# Shaping a minibinder for an Acidobacteriota metallophosphoesterase

The target, a metallophosphoesterase family protein from Acidobacteriota: MKFLVISDIHANFEALRAVLAHAARKRRDAVLFLGDAVGYGASPNQVIERLRSFRTPVFAVRGNHDRVTLDPSQGAFFFNTNARRAAAWSSEVLTAPNRRYLERLEPGPRVVADQVAICHGSPADEDEYLFTEAEAAAAMERAPARVTFFGHSHVPCLFEMSPNRGGVVGVLLRGSRLVMDLDPARTYLINPGSVGQPRDRDPRAAYALYDTESGRLTLYRVPYDVEGARRRILAAGLPAVLGDRLLHGA

The starting binder, 68 residues long: MKIKGFDLDYDEKEAIFASDTGDVFITITLDEDGNYIMKSDYKPGVDEEEFKEFAERMLDIFKIFFKF

Folding the sequences together gives this model.
Amino acid sequence: MKFLVISDIHANFEALRAVLAHAARKRRDAVLFLGDAVGYGASPNQVIERLRSFRTPVFAVRGNHDRVTLDPSQGAFFFNTNARRAAAWSSEVLTAPNRRYLERLEPGPRVVADQVAICHGSPADEDEYLFTEAEAAAAMERAPARVTFFGHSHVPCLFEMSPNRGGVVGVLLRGSRLVMDLDPARTYLINPGSVGQPRDRDPRAAYALYDTESGRLTLYRVPYDVEGARRRILAAGLPAVLGDRLLHGA
Amino acid sequence: MKIKGFDLDYDEKEAIFASDTGDVFITITLDEDGNYIMKSDYKPGVDEEEFKEFAERMLDIFKIFFKF
């Protein structure tokens, strides 16, 4: 089974469009969406409408920005001022059908295929950040499948646990195209990175392809109209930093 | 302790981390001389060894974003 894995789109339609154009030449059976359709960006309706228009199955979980956009009192304690302003703006401009799409998103973790699961932050806690091997080791104990995809941190990475070696090994995933064949005897937590708001100093949109039969993971970094996305943020009256940081993958 | 709050400011070279209970906040800044400045605020009753381990992890994470 072949999955397109996308996460943390953050209302960046220019980035989503570039990812989907790049992926259009690649076979897939389904889409895995790891949450955060909205937040920060200025194209929440366009992103959600595109997510709703997939002709292949979409397996999705909610992210924290999706939840806070529906109800700003939910989890806003951990949001900075700019994140709160973007969530409030998105909540105001969402159409009723697109708001209902967000309302239907369920919390993770979610088992989606044989040995594949998805979540937003962590299989243990949908709002938890997993950055290092220490957090990943604890989260791995709660992983419902051998291969679990997560998002939230906006940093492409992989955590691997082998039955023959104690502990978890973490690897940052870098470059325009990275191919890895996963070991069927090992357990994985995999972050495909962010489509719409990369935070690893690479401004290119990140996504992954995963083939369950071969165990092949392919990570891509795709150039997109970053300045166009930035201009939409400024035109919406959102804080300029939310657009300016897209230029640097920040 | 889990990380549930994360705020990053590349211009100020600063990150803010919050624990899952909201009982621990850690701010790390990289100053002009290349020093890591850590400020912490935590409630009474937080285990000192657990806090120390959390703070060390937050510094390691900060270096992921601001390591050159």

The target site combines aromatic side chains (Phe78, Tyr129, Phe131) with acidic ones (Asp125, Asp127, Glu128, Glu135) and a loop bearing Arg199 and Arg201. The binder meets it mainly with its first strand, the flanking loops and its helix.

All structures and outcomes here are computer predictions, and no binding has been measured. Each design alters the current lead, the best binder so far.

## The helix and the sheet

Q: What does I61V do in the binder's helix?

A: It ranks higher than the start and becomes the current lead. Ile61 rests against target Phe131 and Thr132, while valine, one carbon smaller, keeps only Phe131. The smaller branched side chain may fit more comfortably beside the ring.

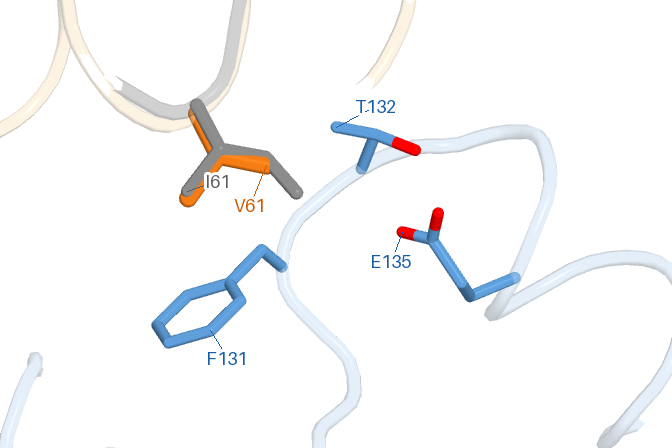
I61V beside target Phe131, Thr132 and Glu135, with the old side chain gray, the new one orange and target residues blue. Only one of the repeated predictions is pictured each time, with dashes for its possible hydrogen bonds; a bond that most other predictions lack is treated as absent in the text.

Q: How does D20L, in a binder loop, fare?

A: It comes out far behind in the prediction and is dropped. Asp20 only grazes target Phe78, yet with leucine the binder cannot be placed reliably. That contact explains little; perhaps aspartate helps shape the loop.

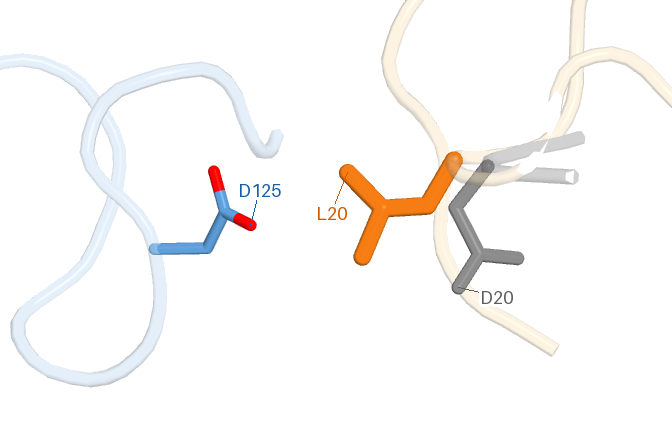
D20L with target Asp125.

Q: What about I3K, A18V and I64Y together?

A: This design ranks far lower, so none is kept. In the current lead, Ile3 lies against target Tyr129, Phe131 and Glu135, Ala18 against target Phe78, and Ile64 against target Leu172. The variant has no dependable placement. Charge beside the aromatic rings or added bulk could be responsible.

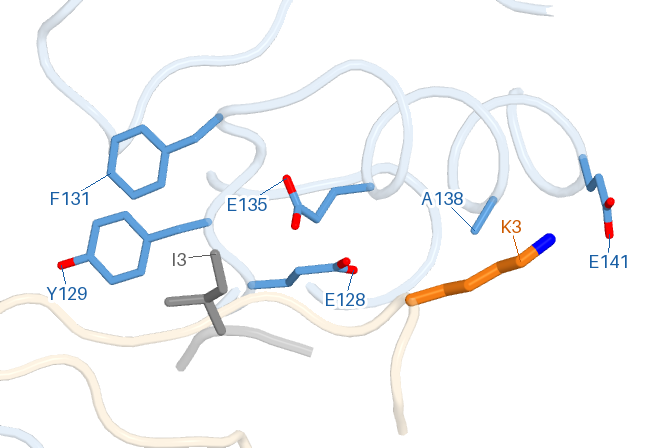
I3K laid onto the earlier design's pose, near target Tyr129, Phe131 and Glu135.

Q: What happens with I64M in the helix?

A: The change is expected to help and is carried forward. Both side chains touch target Leu172, so there is no new partner to explain the gain. Flexible, unbranched methionine may settle against it more easily.

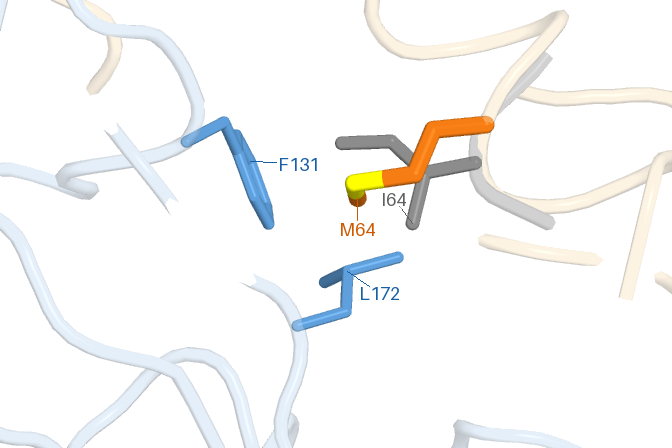
I64M with target Phe131 and Leu172.

Q: And F65M, one position along?

A: It ranks lower, and Phe65 stays. The binder's ring reaches target Phe131, Val155 and Arg199, whereas methionine retains only Val155. A broad aromatic face seems to cover this patch better than a slender chain.

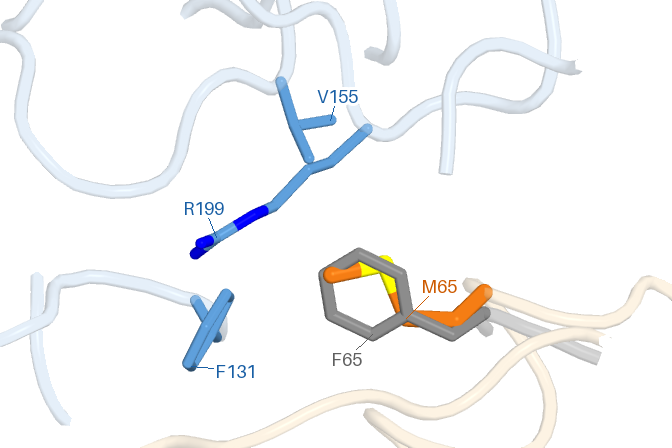
F65M among target Phe131, Val155 and Arg199.

## The strands and their loops

Q: How does N35K, on the binder's fourth strand, compare?

A: It comes out ahead in the prediction and joins the current lead. Neither residue makes lasting contact with the target, and binder Phe65 loses touch with target Arg199. The contacts do not explain the gain.

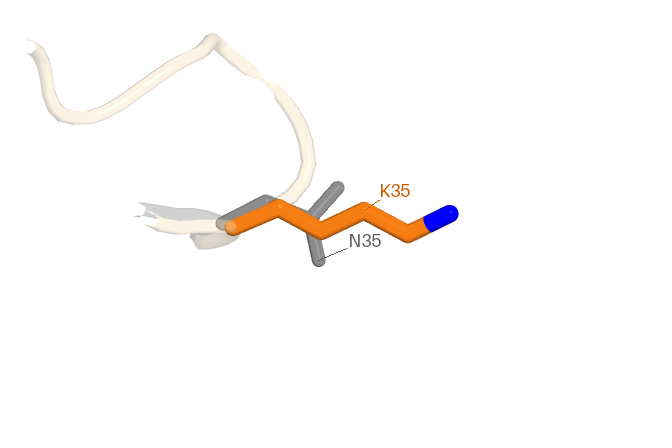
N35K, with no target residue close enough to draw.

Q: What follows from combining I3L, D23G, D60E and F68V?

A: The design ranks higher, and all four are kept. Leu3 preserves isoleucine's backbone hydrogen bond with target Tyr129 and its packing against that residue and Phe131. The longer Glu60 reaches target Thr132, while position 23 stays clear of the interface. Val68 gives up phenylalanine's contacts with target Leu172, Arg174, Asp200 and Arg201.

Elsewhere, binder Met64 shifts from target Leu172 to Phe131, and binder Lys2 loses its salt bridge to target Asp125. No single change can take the credit.

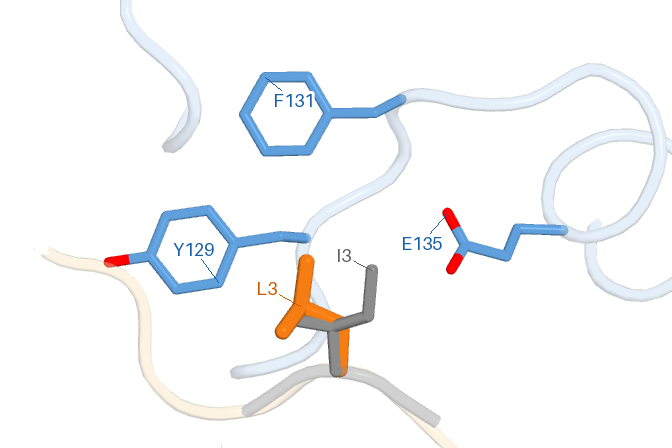
I3L with target Tyr129, Phe131 and Glu135.

Q: What does F6R do on the first strand?

A: It is expected to hurt greatly and is discarded. Phe6 nestles against target Tyr129 and Phe131; with arginine, no convincing bound arrangement emerges. A charged group is probably a poor substitute in this aromatic cluster.

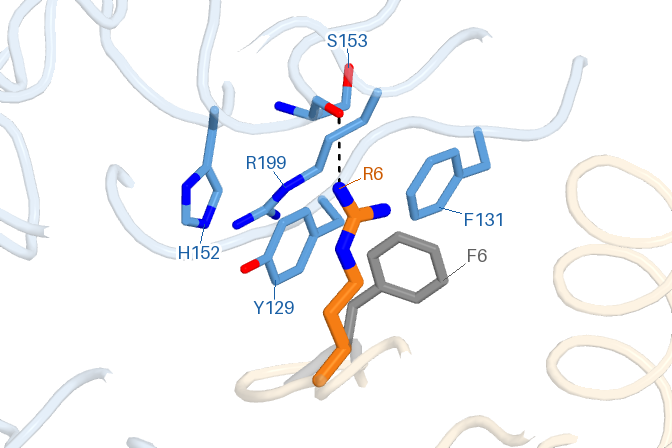
F6R near target Tyr129, Phe131 and Arg199.

Q: Where does the loop change E32D rank?

A: It ranks about level with the current lead and is not adopted. The side chain shortens but keeps its charge, and neither version steadily engages the target.

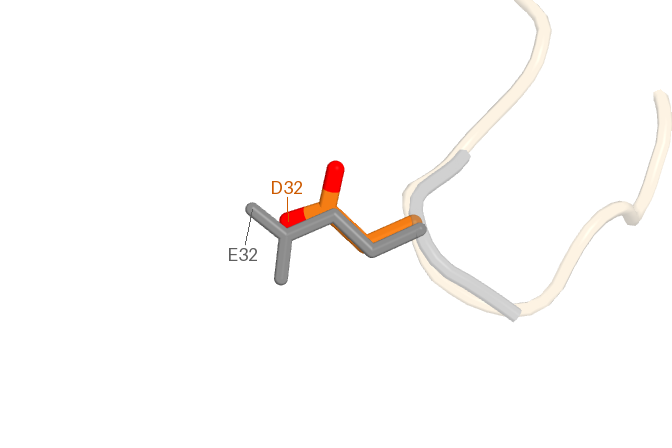
E32D, with no target residue near enough to show.

Q: How do K2R, K4L, F6K and M64L fare together?

A: They come out far behind in the prediction, and the current lead stands. Arg2 gains a salt bridge to target Asp125 but approaches the like charge of target Arg142. Leu4 cannot keep lysine's bridge to that aspartate, while Leu64 still touches target Phe131.

Lys6 stays against target Tyr129 and Phe131 but brings positive charge near target Arg199, whose backbone loses its hydrogen bond from binder Tyr10. The resemblance to F6R makes position 6 a suspect, though it is not isolated here.

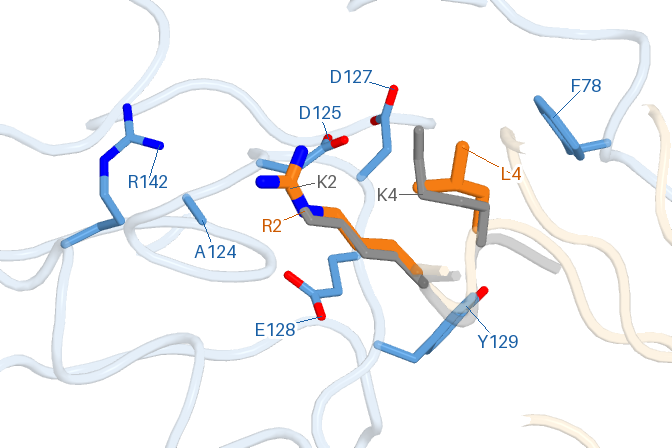
K4L and K2R near target Phe78, Asp125, Asp127, Glu128 and Arg142.

## The helix's charges and the third strand

Q: What does reversing a helix charge with E56K do?

A: The prediction is essentially unchanged, so Glu56 remains. Neither side chain has a regular partner on the target, which may be why the charge matters little.

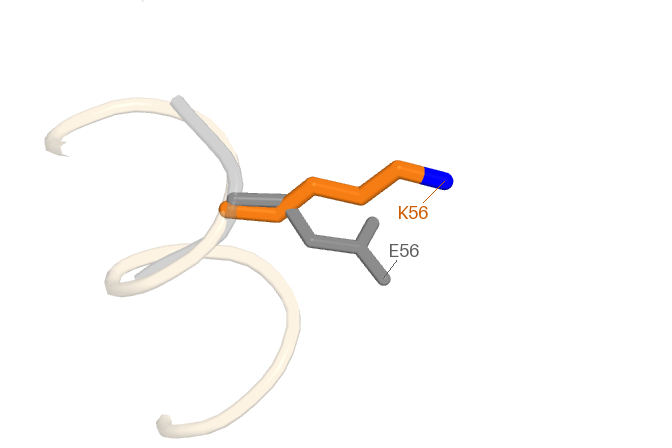
E56K, with no target residue within drawing range.

Q: What about G22L, F25I and E50D?

A: Together they rank lower and are set aside. Ile25 loses the contact that phenylalanine makes with target Phe78, and binder Arg57 loses its salt bridge to target Glu135. Positions 22 and 50 stay off the interface, although replacing a flexible loop glycine could strain the binder.

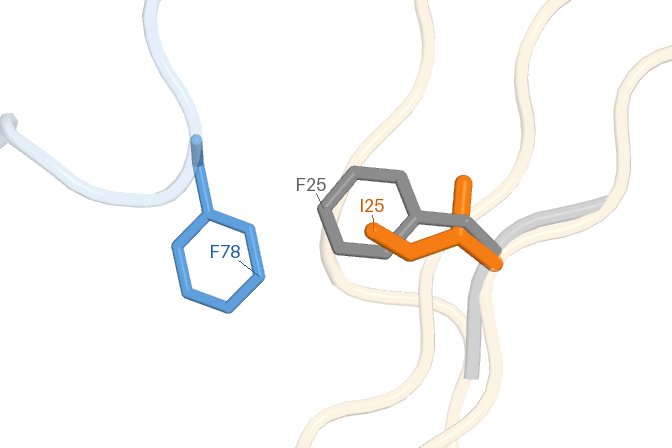
F25I with target Phe78.

Q: And E50D alone?

A: It comes out about even and is not kept. Neither acid holds a contact with the target. This suggests that the previous setback stems from G22L, F25I or both.

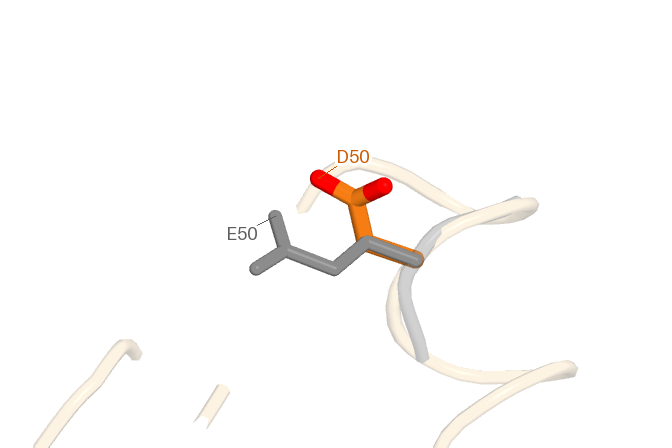
E50D, with no target residue close enough to appear.

Q: How does a design with F25E, R57K and V61I compare?

A: The combination is expected to hurt, leaving the current lead in place. Glu25 loses the ring's contact with target Phe78, while Lys57 still pairs with target Glu135 and Ile61 still meets target Phe131. Binder Leu3 loses its backbone bond with target Tyr129, although binder Phe6 gains one to target Arg199. Undoing I61V and removing Phe25 are both plausible costs.

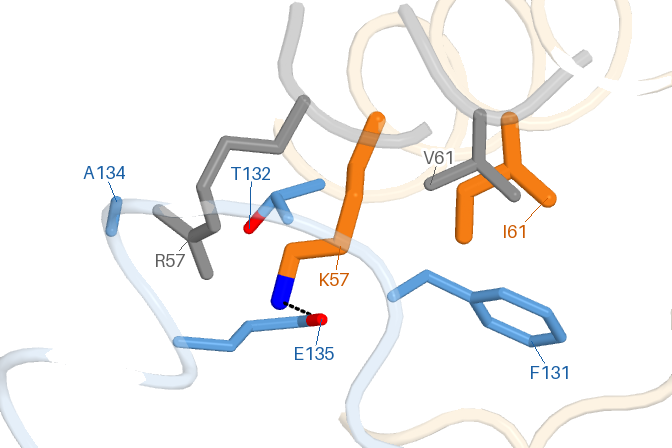
R57K and V61I with target Phe131, Thr132, Ala134 and Glu135.

## The sheet and the target's arginine loop

Q: What comes of A15I, I16K and T27V, on the second and third strands?

A: This design comes out ahead in the prediction and becomes the current lead. None of the new side chains steadily touches the target, and Lys16 gives up isoleucine's contact with target Phe78. However, binder Leu8 now lies against target Arg199 and makes a backbone hydrogen bond to it. The changes may jointly adjust how the sheet sits, since isoleucine and valine suit strands.

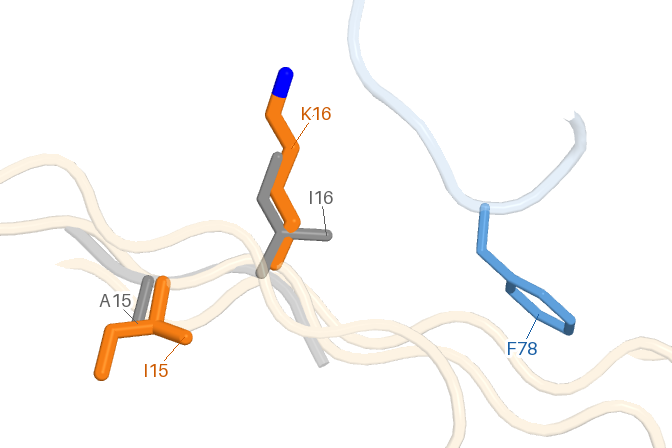
I16K and A15I with target Phe78.

Q: What is the effect of K4R, F6L, Y10F and R57A?

A: The design ranks far lower and is dropped. Arg4 keeps the salt bridge to target Asp125, but Leu6 loses target Tyr129 while retaining Phe131. Phe10 lacks tyrosine's hydroxyl and loses the hydrogen bond to the backbone of target Arg199, and Ala57 cannot pair with target Glu135. Binder Leu3 and Leu8 also lose their backbone bonds to the target. These losses probably add up.

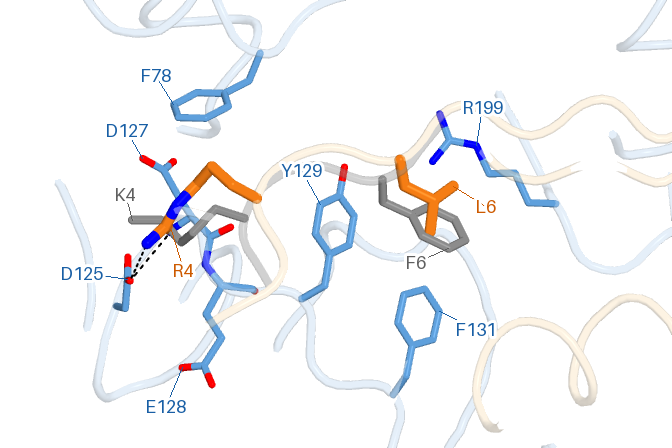
K4R and F6L near target Phe78, Asp125, Asp127, Tyr129 and Phe131.

Q: How does Y42K, in a binder loop, fare?

A: It ranks much the same, so Tyr42 stays. Neither residue has a lasting target contact, and binder Lys4 loses touch with target Glu128 at no evident cost.

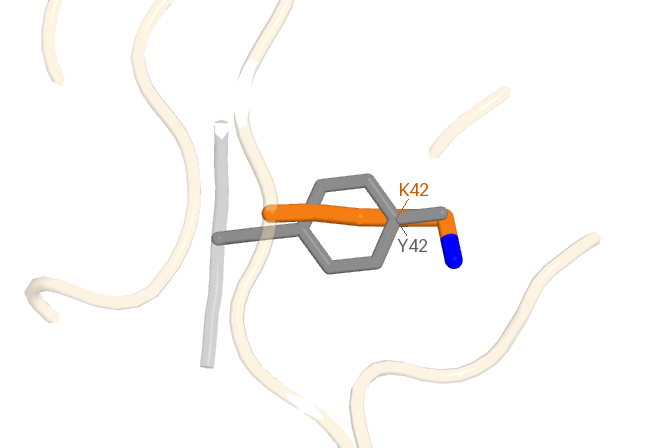
Y42K, with no target residue near enough to draw.

## The whole interface

The best design ranks far higher than the start and has a confidently predicted interface. It carries I3L, A15I, I16K, D23G, T27V, N35K, D60E, I61V, I64M and F68V.

Its sequence: MKLKGFDLDYDEKEIKFASDTGGVFIVITLDEDGKYIMKSDYKPGVDEEEFKEFAERMLEVFKMFFKV

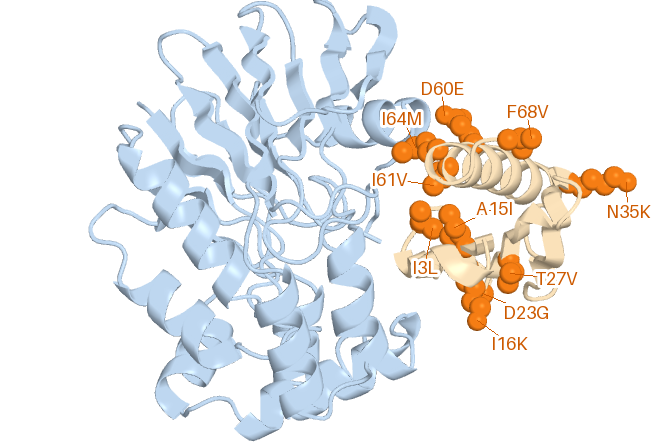
The final complex, with the target pale blue, the binder pale orange and side chains that differ from the start as orange spheres.

The predictions favor a nonpolar cover for target Tyr129 and Phe131. Binder Leu3 and Phe6 meet both rings, while the helix surrounds the latter with a compact Val61, a flexible Met64 and an aromatic Phe65.

Around this core, the favored design pairs binder Lys4 with target Asp125 and binder Arg57 with target Glu135. Hydrogen bonds link binder Leu3 to target Tyr129, binder Asp7 to target Asn80, and binder Leu8 and Tyr10 to target Arg199, though their individual worth is untested.

The clearest things to avoid are positive charge at binder position 6, leucine in place of Asp20 and methionine in place of Phe65. Designs that put lysine at position 3, replace Phe25 or remove the salt bridges at positions 4 or 57 also rank lower, but that evidence comes only from combined changes.